Side-chain edits to a minibinder against the toxin RelG

The starting design was a 71-residue helical minibinder that rested its first two helices against a strand and neighboring helices of the bacterial toxin RelG.

Target sequence: MAEYRLRIKPSATKEIDAIGSKRDRRRIIARIAALSEEPCPLGSEKLAGSESRYRVRQGNYRVVYAVDDAARVVEVVKVGHRREVYRKGT

Starting design: ESFLEALIILISLLPKKQAENLTNELFKQPSIKAQIRFLKRNKNYYKKFTKDKKMFDKLYDMAMKELKKMQ

Co-folded model of the target and the binder:
């Protein structure tokens, strides 16, 4: 199987650390780790307007990452709660 | 380098089952000292499951170094 080198932006590590639920944080960590083996798993979405950005869901969280196939690198750029992307009351 | 980044890359060297097990058990530990003890005691067990022993050692050492700074 193809294997990718995994990198995580410092801002994304802070976002993971800020997850209040220990269970959600553990699940996000595991989901991200799996991207090194399969960067386009079932449920991944390629983001519009970008050749290299993707998003996966884990519970109420979303992980945004960039894939460089030539360098075989996956870089996690953002981890956010689903509701924080959509303002409250919208 | 942060502990979380080193940890996530370290577990990415393991099959899904062992990566989930390491993560679950590590975050059950009640303190940073307990997490350090857990990683020291279980290093060789998890290392058995990766093909890349050298990279595992490097990432383990990096994760341990960062974790010790957090004490």
């Amino acid at each position: 199987m193809a294997e990718y080198r995994l990198r995580i932006k410092p801002s994304a590590t802070k976002e993971i650390d800020a997850i209040g639920s220990k269970r959600d944080r553990r699940r996000i960590i595991a989901r991200i780790a799996a991207l090194s083996e399969e960067p386009c798993p079932l449920g991944s979405e390629k983001l519009a307007g970008s050749e290299s950005r993707y998003r996966v869901r884990q519970g109420n969280y979303r992980v945004v990452y960039a894939v460089d196939d030539a360098a075989r690198v996956v870089e996690v750029v953002k981890v956010g709660h689903r509701r924080e992307v959509y303002r409250k009351g919208t | 380098e942060s502990f979380l980044e080193a940890l996530i890359i370290l577990i990415s060297l393991l099959p899904k089952k062992q990566a989930e097990n390491l993560t679950n058990e590590l975050f059950k530990q009640p303190s940073i000292k307990a997490q350090i003890r857990f990683l020291k005691r279980n290093k060789n067990y998890y290392k058995k499951f990766t093909k890349d022993k050298k990279m595992f050692d490097k990432l383990y050492d990096m994760a341990m170094k960062e974790l010790k700074k957090m004490q």

Helix 1 supplied most of the interface. Binder L4, I8, I9, I11 and S12 covered a hydrophobic patch formed by target L6, I8, I16, I29, I32 and A33, while binder E5 hydrogen-bonded to the target's strand. From helix 2, binder F27 lay against target I29, and binder T23 and N24 met target R26. All structures were modeled, and every outcome is a prediction drawn from them, not a measurement. Each variant was built from, and compared with, the best design so far, called the incumbent.

The first edit, T23W in helix 2, had a strongly negative predicted effect. The threonine had rested against target R26, whereas the tryptophan variant could not be placed reliably on RelG. The indole ring was probably too large for the space beside the arginine.

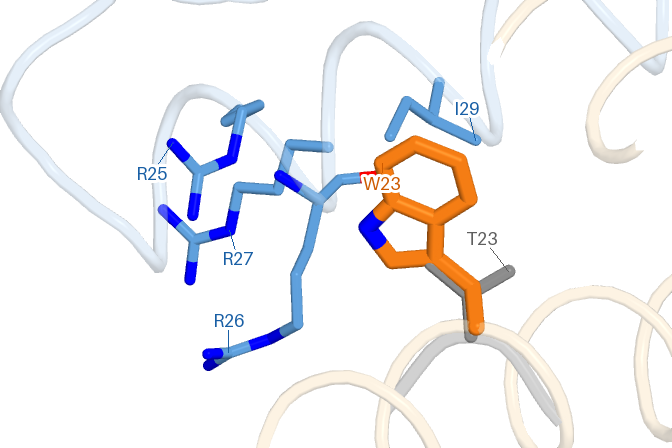
T23W overlaid on the earlier design's pose near target R25, R26, R27 and I29, with the old side chain gray, the new one orange and target residues blue. In every panel, a dashed line is a polar contact in that particular model; the text follows the consensus of the predictions, so the two can differ.

For S12F, in helix 1, the predicted effect was sharply negative. Serine had sat against target A33, and with phenylalanine no dependable binding mode emerged. Two small side chains let helices approach closely, so an aromatic ring may have wedged them apart.

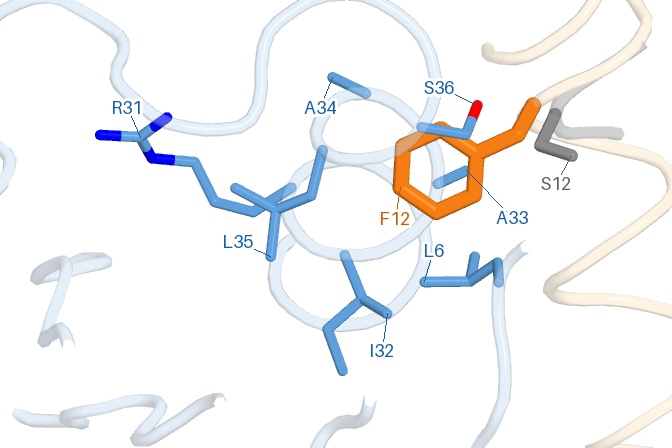
S12F overlaid on the earlier design's pose, with target L6 and the stretch from R31 to S36.

The edit I9H produced a large negative predicted effect. Binder I9 had made a nonpolar contact with L6 on the target's strand, and the variant's position was uncertain. A flat, polar imidazole is plausibly a poor substitute for a branched hydrocarbon against leucine.

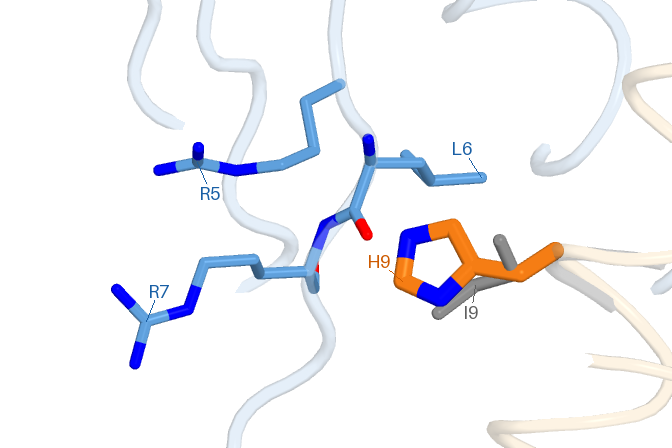
I9H overlaid on the earlier design's pose, beside target R5, L6 and R7.

With N24E, in helix 2, the predicted effect was neutral, and the starting design remained the incumbent. The asparagine had hydrogen-bonded to target R26, while the glutamate only grazed it. Opposite charges did not produce a salt bridge here, although their general attraction may have offset the lost bond.

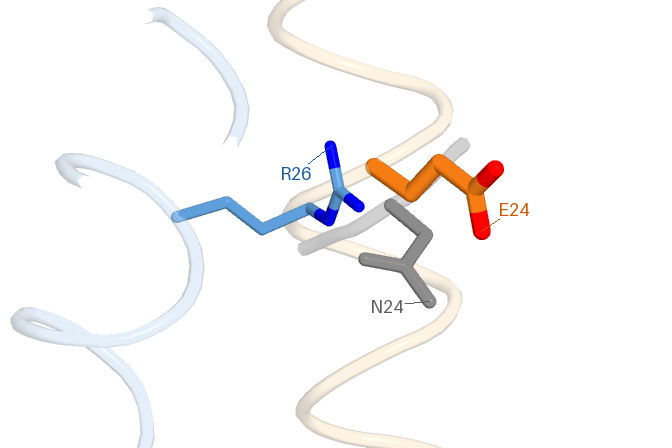
N24E beside target R26.

Next came I8L in the binder's first helix, and its predicted effect was strongly negative. Binder I8 had occupied the middle of the patch, touching target I8, I29, I32 and A33, but the leucine variant found no convincing pose. These isomers share size and hydrophobicity and differ in where they branch, which suggests that the site selects for shape.

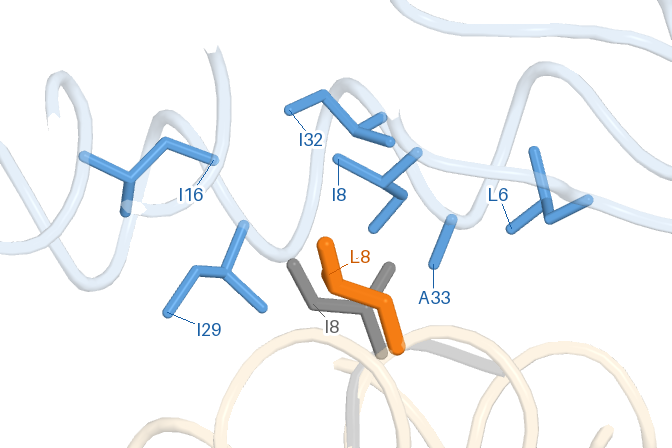
Binder edit I8L among target L6, I8, I16, I29, I32 and A33.

L13Y, toward the end of helix 1, had a positive predicted effect and was carried forward. The leucine had made no lasting contact with RelG. Tyrosine lay against target A2, and a hydrogen bond appeared between the backbones of binder S12 and target A2. The ring may have helped settle the target's N-terminal loop against the binder.

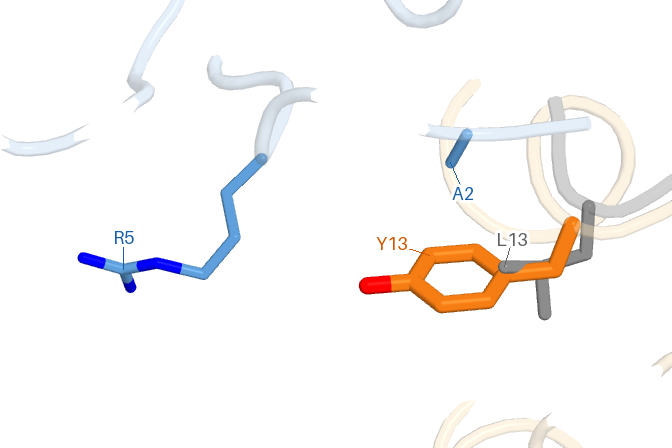
L13Y with target A2 and R5.

The predicted effect of L4F was heavily negative. Binder L4 had fitted against target I16 and I29, and after the edit the complex could not be modeled with confidence. Phenylalanine kept the position nonpolar, so its broader, more rigid shape was the likely problem.

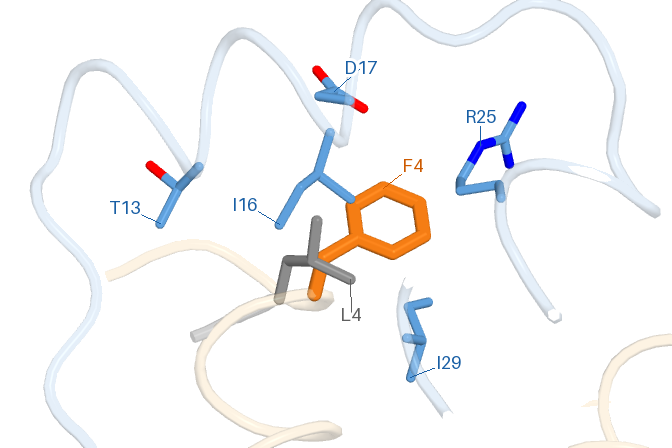
L4F among target T13, I16, D17, R25 and I29.

One variant combined E5W and I8V, with a strongly negative predicted effect. Binder E5 had touched target I8 and hydrogen-bonded to its backbone, and binder I8 had filled the center of the patch. No reliable pose survived. Tryptophan removed the carboxylate and valine shortened a central side chain, but their separate costs could not be determined.

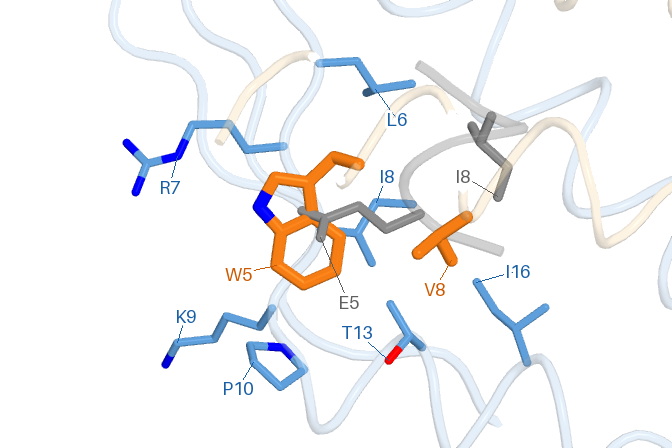
Binder edits E5W and I8V, with target L6 through P10, T13 and I16.

For K28D, in helix 2, the predicted effect was positive, and this variant became the incumbent. Lysine had held no steady contact, whereas aspartate formed a salt bridge with target R26. The backbone of binder F27 also gained a hydrogen bond to that arginine. Reversing the charge probably turned a repulsion into an attraction that held the arginine in place.

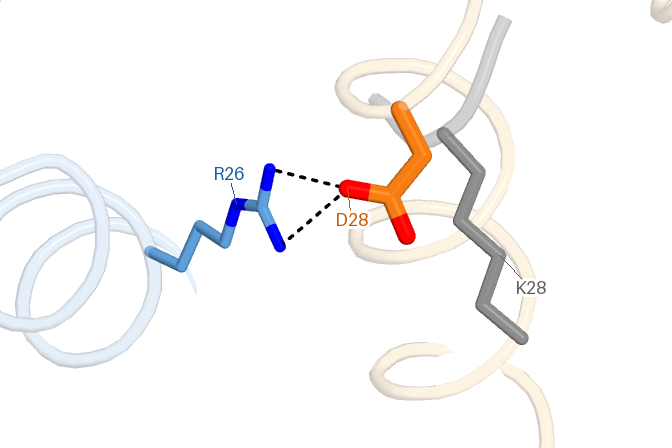
K28D beside target R26.

Together, Y13K and N24E had a large negative predicted effect. Binder position 13 traded its contact with target A2 for a salt bridge to target E3, and binder E24 pressed against target R26, which the asparagine had by then only brushed. However, binder D28 and F27 lost their bonds to that arginine, and binder P15 left target M1. The new contacts apparently did not repay these losses, though neither edit could be blamed alone.

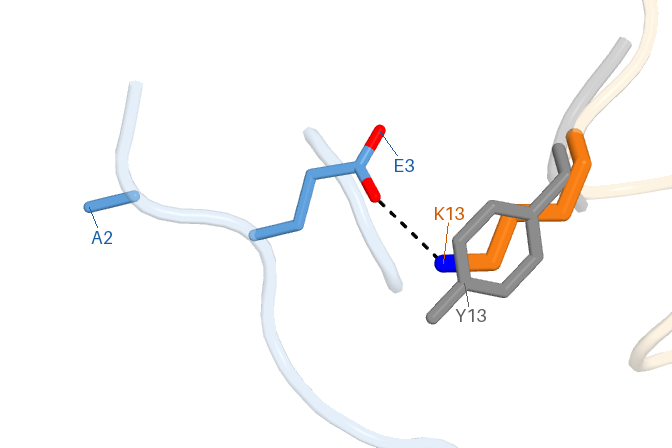
Y13K with target A2 and E3.

When S12A was paired with T23A, the predicted effect was sharply negative. The original residues had contacted target A33 and R26, respectively, and the double alanine variant had no trustworthy placement. Both positions had already rejected large rings, and at least one now seemed to need more than smallness, perhaps a hydroxyl group or an exact fit.

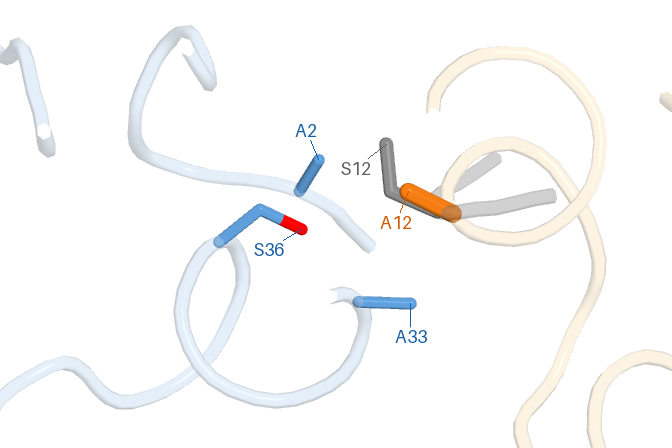
S12A with target A2, A33 and S36.

D28E gave a negative predicted effect. Glutamate formed a salt bridge with target R26 just as aspartate had, so the contacts did not explain the difference. The extra methylene may have made the bridge more flexible or less well aligned.

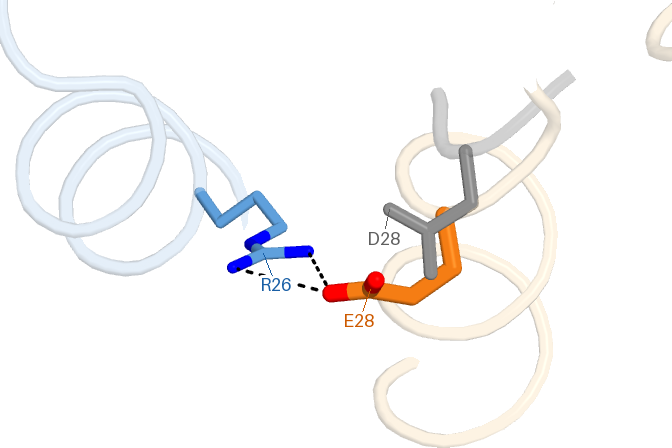
D28E beside target R26.

At the binder's N-terminus, E1M had a positive predicted effect and joined the incumbent. Neither glutamate nor methionine kept a steady hold on the target from this loop position. The edit removed a negative charge, but the contacts offered no reason for the gain.

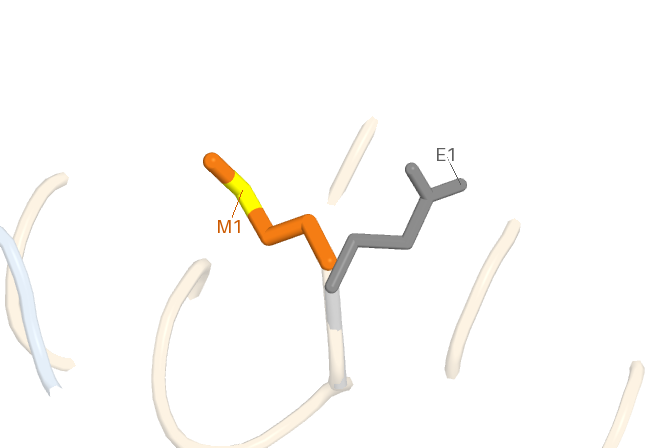
Binder edit E1M, with no target residue near enough to be drawn.

The predicted effect of L7F with F49Y was positive, and both edits were kept. In helix 1, binder F7 lightly touched target I29, where leucine had made no stable contact. In helix 3, binder Y49 gave up the phenylalanine's faint contact with target M1. Elsewhere, binder E5 gained a salt bridge to target R7. A small shift in the seating of helix 1 could account for this, but neither edit was tested alone.

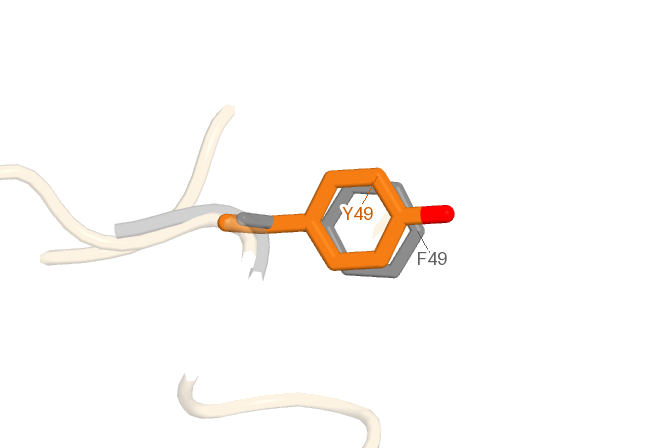
F49Y, with no target residue near enough to be drawn.

Combining N24E with D28E had a negative predicted effect. Binder E24 made fuller contact with target R26, but binder E28 barely reached it, and both the salt bridge and the hydrogen bond from the backbone of binder F27 disappeared. The same bonds had been lost when N24E accompanied Y13K, hinting that the two acidic positions competed for one arginine. D28E had been unfavorable by itself, however, so any added cost of N24E remained uncertain.

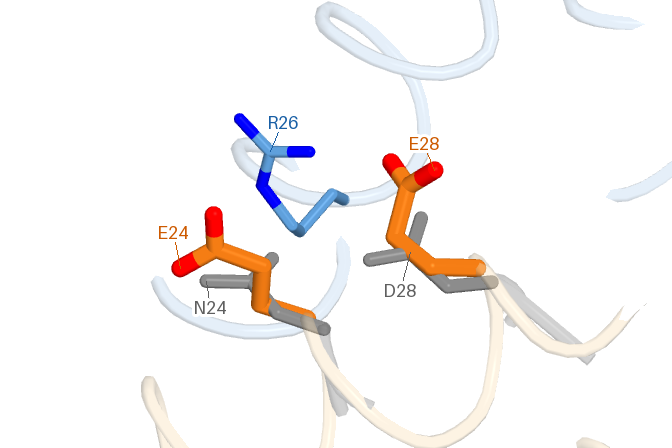
N24E and D28E with target R26.

For the binder edit I8R, the predicted effect was strongly negative. The isoleucine's contacts with target I8, I29, I32 and A33 gave way to an unresolved binding mode. Arginine would bring a long, charged side chain into a nonpolar site that had not accepted even leucine, so it probably mismatched in both shape and polarity.

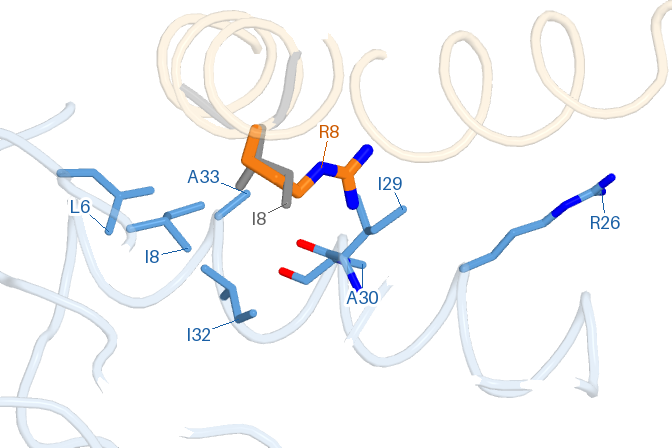
Binder edit I8R overlaid on the earlier design's pose, among target L6, I8, R26, I29, A30, I32 and A33.

I11K, in helix 1, had a large negative predicted effect. Isoleucine had covered target A33, and the lysine variant could not be positioned with any certainty. A charged group likely suited that nonpolar surface poorly, and nearby target R26 may have repelled it.

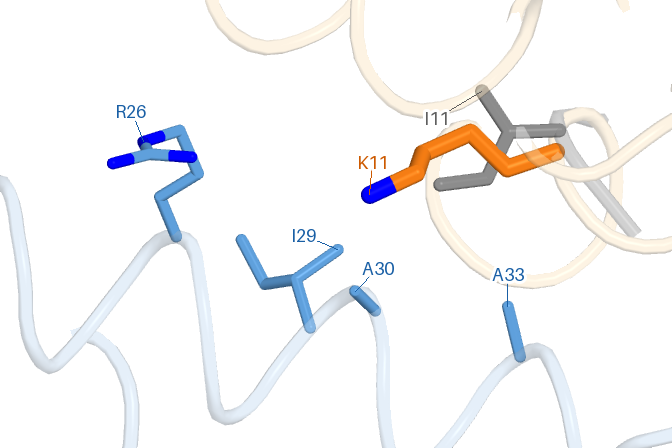
I11K with target R26, I29, A30 and A33.

With E5N and I11E together, the predicted effect was heavily negative. Binder N5 kept the hydrogen bond to the backbone of target I8 and added one to target T13, but lost the packing against target I8 and the salt bridge to target R7. Binder E11 only skimmed target I29 and A33. Although binder L4 gained a contact with target D17, binder I8 parted from target A33 and binder I9 from target L6. Helix 1 appeared to have slipped on the patch, and either edit could have contributed.

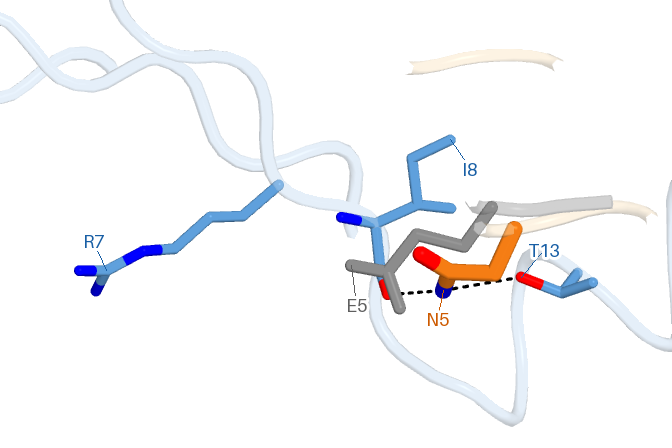
E5N with target R7, I8 and T13.

The best design overall carried E1M, L7F, L13Y, K28D and F49Y. Relative to the start, their combined predicted effect was strongly positive, and the interface was modeled with confidence.

Final design: MSFLEAFIILISYLPKKQAENLTNELFDQPSIKAQIRFLKRNKNYYKKYTKDKKMFDKLYDMAMKELKKMQ

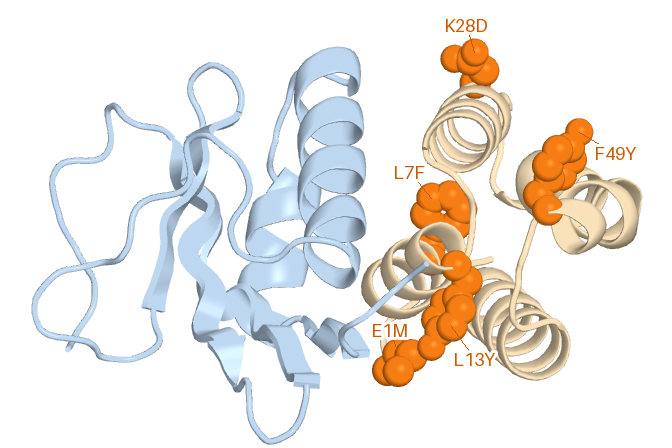
The whole final complex, with the target pale blue, the binder pale orange and the side chains that differ from the start shown as orange spheres.

Against RelG, the predictions favor a helix that closely fits the hydrophobic patch. On the binder, this means leucine at position 4 against target T13, I16 and I29, isoleucine at 8 in the center, and isoleucines at 9 and 11 against target L6 and A33, respectively. Binder F27 adds cover over target I29 from the second helix. Small hydroxyl-bearing residues are favored at binder positions 12 and 23, facing target A33 and R26.

Around that core, the predictions favor well-placed acids: glutamate at binder position 5 to meet target R7 and the strand's backbone, and aspartate in preference to glutamate at 28 to hold target R26. Tyrosine is favored over leucine at binder position 13, although its contact with target A2 was not among the final design's steady ones. Binder M1 and the pair F7 and Y49 are also favored, for less clear reasons. The changes to avoid are large rings at binder positions 4, 12 and 23, altered branching at 8, and polar or charged residues at 8, 9 and 11, while a second acid at 24 offers no predicted benefit. Every predicted gain came from positions that had made little or no contact, with the core left intact.